# Editing a nanobody against a Myrtoideae ADP-ribosyl cyclase

The target was an ADP-ribosyl cyclase/cyclic ADP-ribose hydrolase from Myrtoideae, possibly just one domain of the protein.

Target sequence: MEHLEGKSLPHGGESSSSSRRDYEVFLNFRGPDTRLTITDSLYGAMIRAGICVFKDDEELRVGEEIGGELLRAISNSKIYIPIFSKDYASSKWCLRELAYMVECRKRGEKVILPIFYGVDASDLKLKTGLYGKALRKHKRQSGEETAKQWEEALREVARIKGWNLTDHG

The site combined a helical stretch from Ile38 to Ala49, largely hydrophobic strand residues including Ile79, Ile81, Leu113, Trp163 and Leu165, and loops bearing Gly6 to Leu9 and Glu24.

Starting nanobody: QVQLVESGGGLVQAGGSLRLSCAASGIISKMLVLAWYRQDPGKQRALVARIFLGVSIAYDDSVKGRFTISRDNAKNTVHLQMNSLKPEDTAVYYCNALDLRDVKDYWGQGTQVTVSS

The two are predicted to dock like this:
Amino acid sequence: MEHLEGKSLPHGGESSSSSRRDYEVFLNFRGPDTRLTITDSLYGAMIRAGICVFKDDEELRVGEEIGGELLRAISNSKIYIPIFSKDYASSKWCLRELAYMVECRKRGEKVILPIFYGVDASDLKLKTGLYGKALRKHKRQSGEETAKQWEEALREVARIKGWNLTDHG
Amino acid sequence: QVQLVESGGGLVQAGGSLRLSCAASGIISKMLVLAWYRQDPGKQRALVARIFLGVSIAYDDSVKGRFTISRDNAKNTVHLQMNSLKPEDTAVYYCNALDLRDVKDYWGQGTQVTVSS
């Protein structure tokens, strides 16, 4: 087994998007589904363990475009943790981030660790209908090519071994 | 449910070494975080060393270069090799695991490390 050389624990124990840091982890999640259940608990646990985590809560965003700072946070993070929930696919922000994460992983230096929170891989593969309505709406609103990109990102991540969690903890 | 049992603590003179071990009842290769904490009397537990996702290791500055955290997936154990011990390393040391499946921290009962002058 290979071991990486240990690094110093971060001072203060809190990640901030305003401090131009290299993040270890990028969290991708739909806030309304997960914030008060799994996302805040996971984030707190990682911060407590000295992990530099970028948490982009889409409900608190100003404006609709993914800026250069967000793209740099994704490209600089080594580990991506998408948290898939019941209404995840209704969020264009979540899907845009996911597609970029999949693109970055294809270049071969990133790890995607999916969490299936009250959903499973068959939902991402569009076999159960759970995400179907949202993706059809996106196809009408954002175009066919964009919707296909997002569907493929979901299918790619569905092939990755991850964690299955129930929505009662 | 995960149970953690620490061993390897004891009395040692300054400059000496100890190896702490933590046996787990759950599969440690699936834990998000494996860690060692210390607790001084009247204080909260403080993180000493941790492994994130089995590959990302970090240490408190006061122990970096002297302590090494490791895991053995086959034996289902976590270790803390403590070298060049100092009196200020005296504390109760706790093994900790974060299980993502139920988003819970699990703790051992602790093992005393005492470093004499």

Numbering runs sequentially along each chain and follows no antibody scheme. Edited residues always belong to the binder, and the partners named for them belong to the target. However plausible, the structures and binding effects here were all computed, not measured.

## Round 1

Two CDR2 residues changed: Arg50 to Lys and Ala58 to Ile. Arg50 had formed a salt bridge with Glu24 and hydrogen bonds to the backbone of Ala49 and Gly50, while Ala58 lay against Lys7 and Leu9.

The model expected binding to fall sharply and could not place the binder reliably. Lysine keeps the charge but lacks arginine's spread of hydrogen-bond donors, and isoleucine may have crowded the loop. Either could have been responsible.

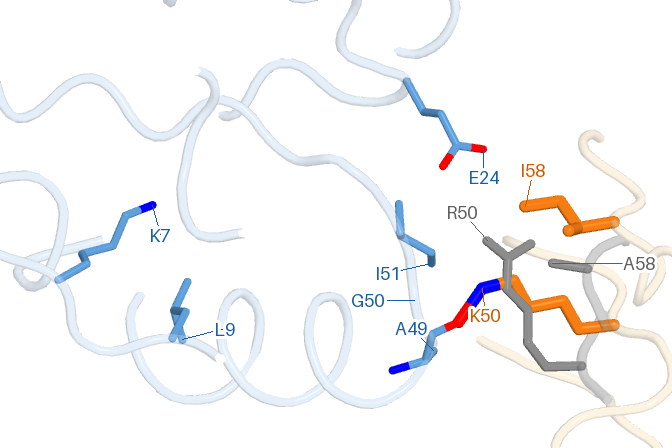
Arg50 to Lys and Ala58 to Ile near target Lys7, Leu9 and Glu24, with old side chains gray, new ones orange and target residues blue. In every panel, a dashed line is a polar contact in that particular model; the text counts only contacts that most of the models share.

## Round 2

The edits were Phe52 to Ser, Val55 to Phe and Tyr59 to Arg in CDR2, and Arg101 to Tyr in CDR3. Phe52 had nestled among Val25, Met46, Ile51 and Ile79. Tyr59 had touched Gly6 and paired backbone to backbone with Lys7 and Leu9. Val55 only grazed Leu4, as Arg101 did Trp163 and Leu165.

Together, the changes severely impaired predicted binding, and no dependable pose emerged. Serine would leave a hydrophobic patch poorly covered, though that was only one possible cause.

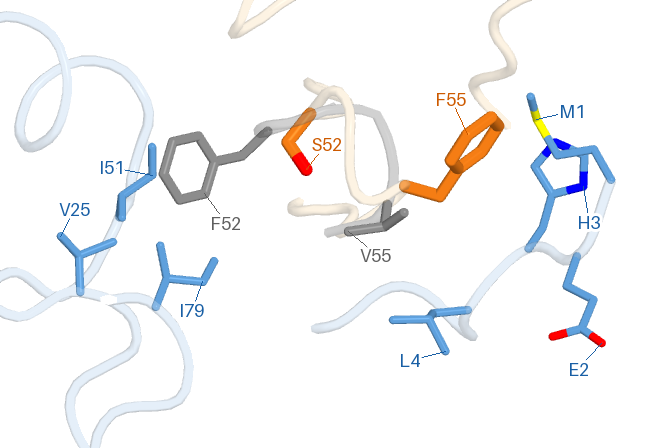
Phe52 to Ser and Val55 to Phe, laid onto the earlier pose, near target Leu4, Val25, Ile51 and Ile79.

## Round 3

Ser56 to Asn accompanied Tyr59 to Arg in CDR2. Ser56 had hydrogen-bonded to Glu24, and Tyr59 had run alongside the Gly6 to Leu9 loop.

The computed effect was strongly unfavorable. The binder shifted, and neither new residue held a stable contact, although its Leu32 reached Met46 and its Arg101 reached Leu165. Arginine has the same backbone groups as tyrosine, so the lost pairing suggested that side chains here help position CDR2.

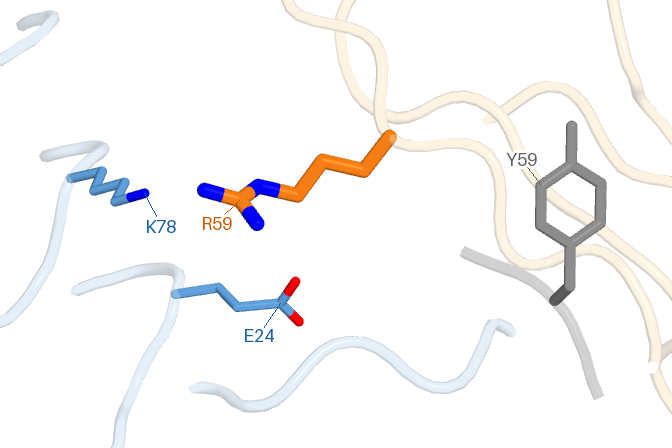
Tyr59 to Arg, with the old binder laid onto the new pose, near target Glu24 and Lys78.

## Round 4

This round combined Arg50 to Thr with Phe52 to Trp, altering CDR2's salt bridge to Glu24 and its hydrophobic contact around Ile51 and Ile79.

With these in place, the target was predicted to be engaged far worse than by the working design, and the binder's position was uncertain. Threonine is short and uncharged, and tryptophan may have been too large, but their effects could not be separated.

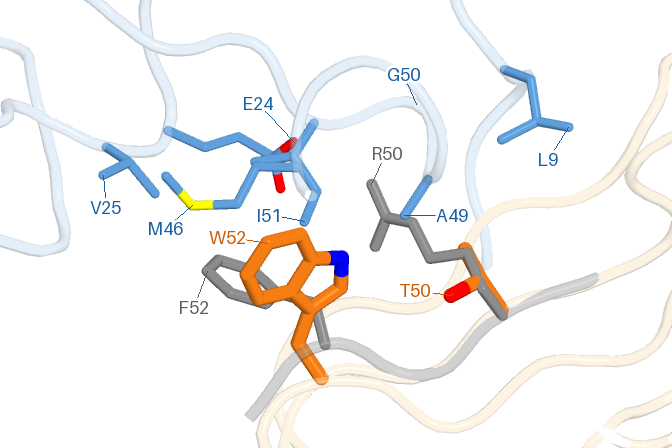
Arg50 to Thr and Phe52 to Trp, laid onto the earlier pose, near target Glu24, Val25, Met46 and Ile51.

## Round 5

CDR2 received Phe52 to Leu, Ile57 to Ala and Ala58 to Asp, and CDR3 received Leu100 to Phe. Phe52 had covered the patch around Ile51, Ile57 had skimmed Leu4 through Lys7, Ala58 had met Lys7 and Leu9, and Leu100 had rested on Ile115 and Trp163.

The set was likely a setback for predicted binding. Leu52 retained Ile51 and Ile79, Ala57 had no lasting contact, and Phe100 added Leu165. The pose moved, costing the binder's Arg50 its hydrogen bonds to the target backbone and its Ser56 the bond to Glu24. Asp58 sat close to Glu24, making charge repulsion a plausible contributor.

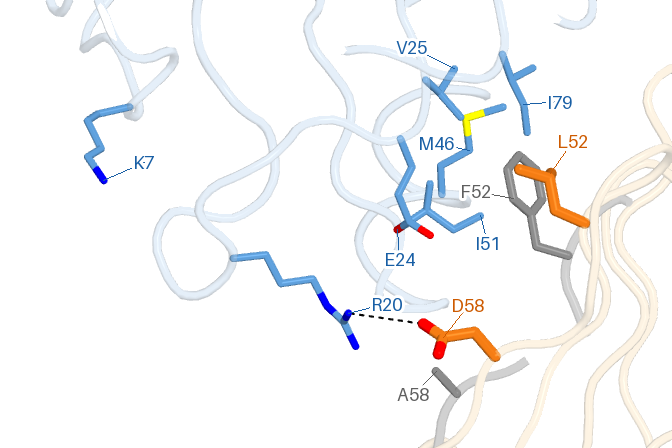
Phe52 to Leu and Ala58 to Asp near target Lys7, Glu24, Ile51 and Ile79.

## Round 6

The lone edit was Asp105 to His in CDR3, where the aspartate had formed a salt bridge with Arg48.

The model expected binding to hold about level, and the working design stayed unchanged. Histidine leaned on Ala45 and hydrogen-bonded to its backbone, apparently a fair exchange for the ion pair.

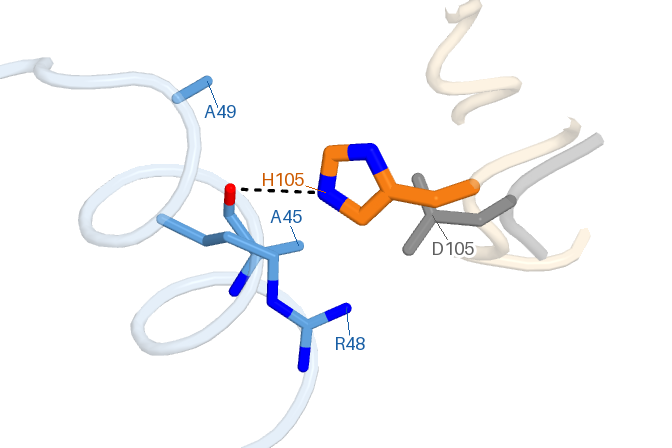
Asp105 to His near target Ala45, Arg48 and Ala49.

## Round 7

Leu53 to Trp enlarged a CDR2 residue that had touched Ile79, Leu113 and Trp163.

The swap did not appreciably alter predicted binding and was not kept. Tryptophan retained Leu113 and Trp163 but gave up Ile79, while the binder's Lys30 gained Trp163. The extra bulk seemed merely to redistribute contact.

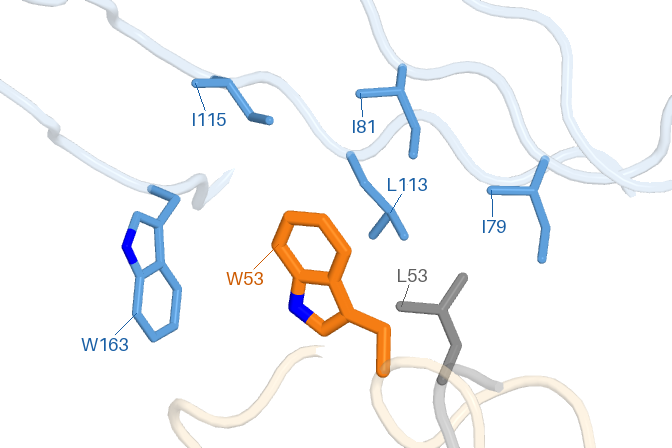
Leu53 to Trp near target Ile79, Leu113 and Trp163.

## Round 8

Leu32 to Phe changed a CDR1 residue that had only brushed Leu42 and Met46.

The computed effect was favorable, and this became the working design. Phe32 settled against Leu42, Met46 and Ile81, while the binder's Phe52 let go of Met46. The ring probably filled hydrophobic space between helix and strand that leucine could not reach.

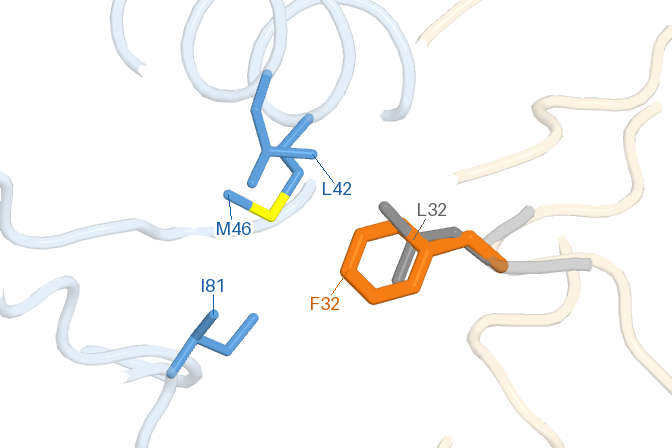
Leu32 to Phe near target Leu42, Met46 and Ile81.

## Round 9

Ser56 to Ile in CDR2 came with Arg101 to Ser in CDR3. Ser56 had bonded to Glu24, and Arg101 now lay on Leu165.

The variant was predicted to engage the target worse than the working design. Ile56 met Ile79, and Ser101 hardly reached Trp163 or Leu165. The binder's Leu53 traded Trp163 for Ile79 and Leu113, its Val55 left Ile79, and its Lys64 lost a bond to the Gly6 backbone. Hydrophobic contact may not have repaid the loss of a hydroxyl beside Glu24.

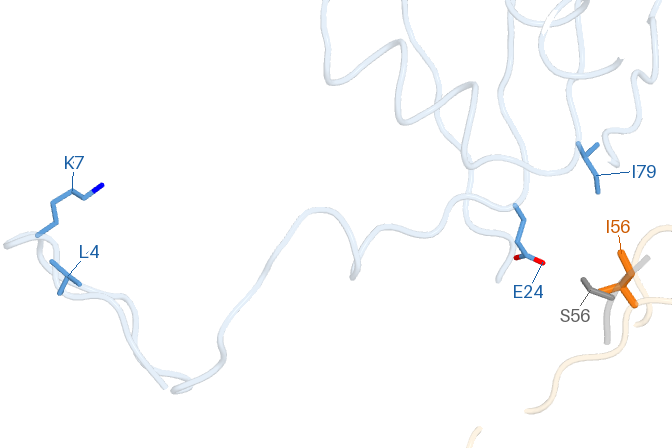
Ser56 to Ile near target Glu24 and Ile79.

## Round 10

Arg101 to Ser was tried alone, shortening the CDR3 side chain that lay on Leu165.

It was likely a wash for predicted binding and was not adopted. Serine only grazed Leu165, and the binder's Lys64 again lost its Gly6 bond. Both contacts seemed dispensable, pointing to Ser56 to Ile as the main liability in round 9.

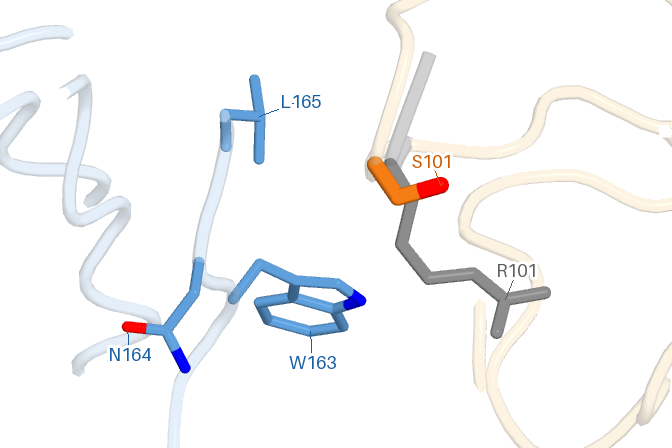
Arg101 to Ser near target Trp163, Asn164 and Leu165.

## Round 11

The edits spanned all three CDRs: Lys30 to Ser, Phe52 to Leu, Leu53 to Asn and Arg101 to Ser. Lys30 had grazed Trp163, Phe52 had contacted Val25, Ile51 and Ile79, Leu53 had rested on Trp163, and Arg101 on Leu165.

The model expected binding to rise, and all four were carried forward. Leu52 met Glu24, Ile51 and Ile79, Asn53 touched Ile79, and both serines stayed marginal. The binder's Phe32 and Leu100 gained Leu113 while losing Leu42 and Ile115, respectively, and its Val55 left Ile79. Smaller side chains may have let the loops reseat, but no single edit could be credited. Leu52, also present in round 5, was evidently tolerable in this company.

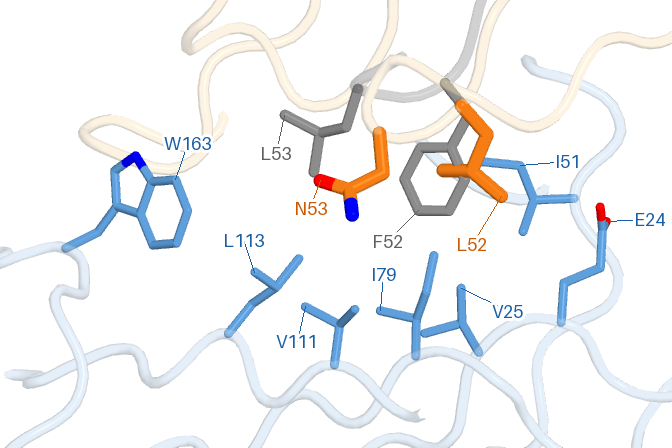
Phe52 to Leu and Leu53 to Asn near target Glu24, Ile51, Ile79 and Trp163.

## Round 12

CDR3 received Val103 to Ile and Asp105 to His. Val103 had lain against Ile38, Ser41 and Leu42, and Asp105 had paired with Arg48.

The pair boosted predicted binding and entered the working design. Ile103 kept valine's partners and added Leu165, His105 again touched Ala45 and bonded to its backbone, and the binder's Leu100 lost Leu113. Since histidine had been neutral in round 6, isoleucine's longer reach was the likelier cause, though it was never tested alone.

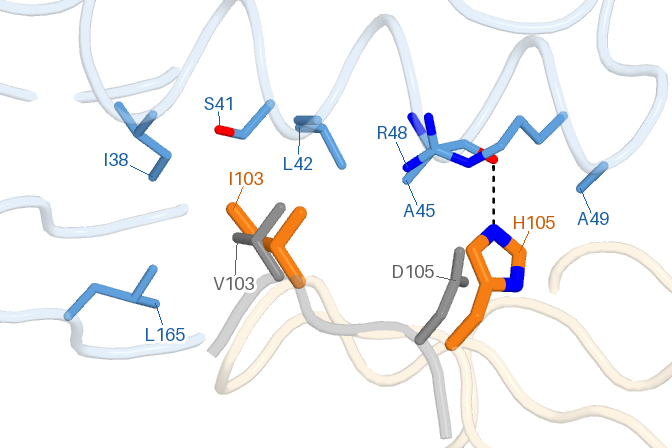
Val103 to Ile and Asp105 to His near target Ile38, Leu42, Ala45, Arg48 and Leu165.

## Round 13

Arg50 to Ile and Leu52 to Pro in CDR2 joined Leu100 to Gly and Ile103 to Phe in CDR3. Arg50 had held Glu24, Ala49 and Gly50, and Leu52 had met Glu24, Ile51 and Ile79. Leu100 had covered Trp163, and Ile103 had spanned Ile38, Ser41, Leu42 and Leu165.

The computed effect was heavily unfavorable, with no trustworthy placement. The lost salt bridge, a backbone constrained by proline, a gap left by glycine or crowding by phenylalanine could each have contributed.

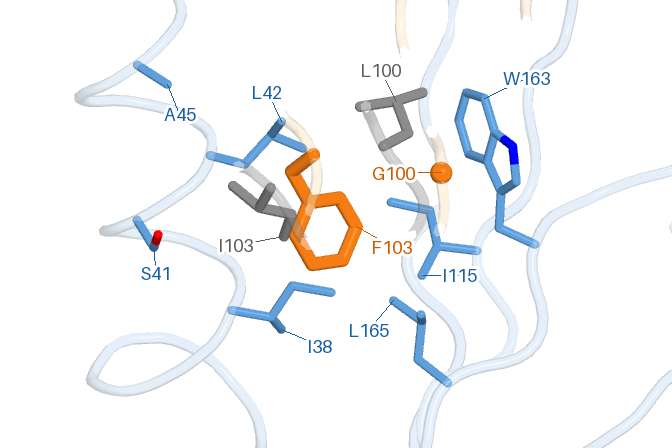
Leu100 to Gly and Ile103 to Phe near target Ile38, Leu42, Trp163 and Leu165.

## Round 14

Ser30 to Gly removed a CDR1 side chain that had only skimmed Trp163.

The target was predicted to be engaged about as well as by the working design, which kept its serine. Glycine made no persistent contact, and there had probably been little to lose.

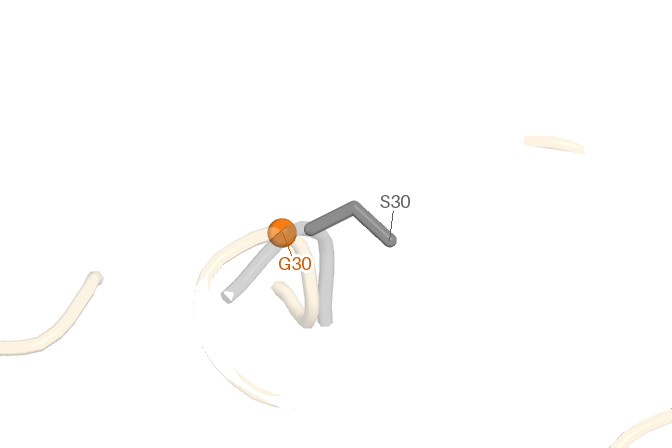
Ser30 to Gly, with no target residue close enough to be drawn.

## Round 15

Leu98 to Tyr and Ser101 to Asp both fell in CDR3. Leu98 had rested on Ala45, while Ser101 had grazed Trp163 and Leu165.

The pair was likely a large setback for predicted binding. Tyr98 still met Ala45, and Asp101 remained peripheral. The binder's Val55 gained Ile79, but its Val33 lost Ala49, Ile103 lost Ser41 and His105 lost its bond to Ala45. Tyrosine may have wedged the binder off the helix, although a cost from the new charge could not be excluded.

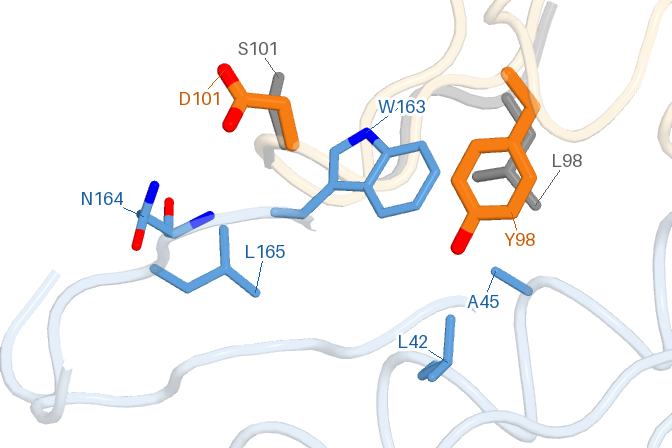
Leu98 to Tyr and Ser101 to Asp near target Ala45, Trp163 and Leu165.

## The resulting design

The best design came from round 12 and carried Lys30 to Ser, Leu32 to Phe, Phe52 to Leu, Leu53 to Asn, Arg101 to Ser, Val103 to Ile and Asp105 to His. It was predicted to bind far better than the start, with a confidently modelled interface.

Final nanobody: QVQLVESGGGLVQAGGSLRLSCAASGIISSMFVLAWYRQDPGKQRALVARILNGVSIAYDDSVKGRFTISRDNAKNTVHLQMNSLKPEDTAVYYCNALDLSDIKHYWGQGTQVTVSS

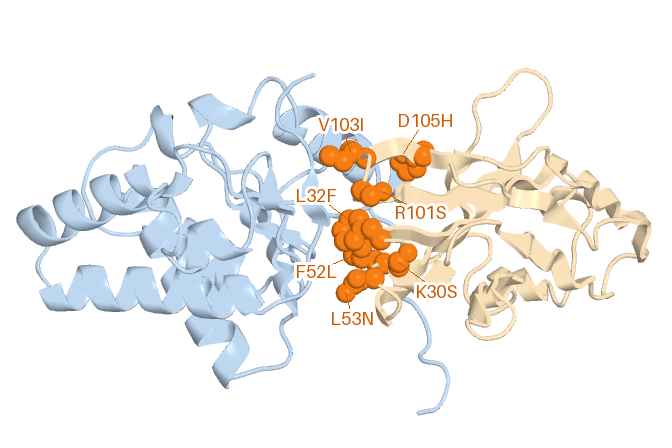
The whole final complex, with the target pale blue, the binder pale orange and side chains that differ from the start as orange spheres.

## What this target wants

The predictions favored keeping a polar anchor in CDR2: Arg50 against the target's Glu24, Ala49 and Gly50, Ser56 bonded to Glu24, and a small Ala58 beside Tyr59, whose backbone paired with Lys7 and Leu9. Every variant that changed one of these fared worse, though always with other edits present.

Around that anchor, they favored well-fitted hydrophobic side chains: phenylalanine at binder position 32 against Met46, Ile81 and Leu113, leucine or phenylalanine at 52 over Ile51 and Ile79, leucines at 98 and 100 on Ala45 and Trp163, and probably isoleucine at 103 between the helix and Leu165. Binder positions 30, 53, 101 and 105 each tolerated more than one kind of side chain.

The predictions argued against losing Arg50, replacing the Ser56 hydroxyl or placing an acid near the target's Glu24, and more tentatively against a large ring at binder position 98. Added bulk appeared to help where there was hydrophobic space to fill, as at binder position 32.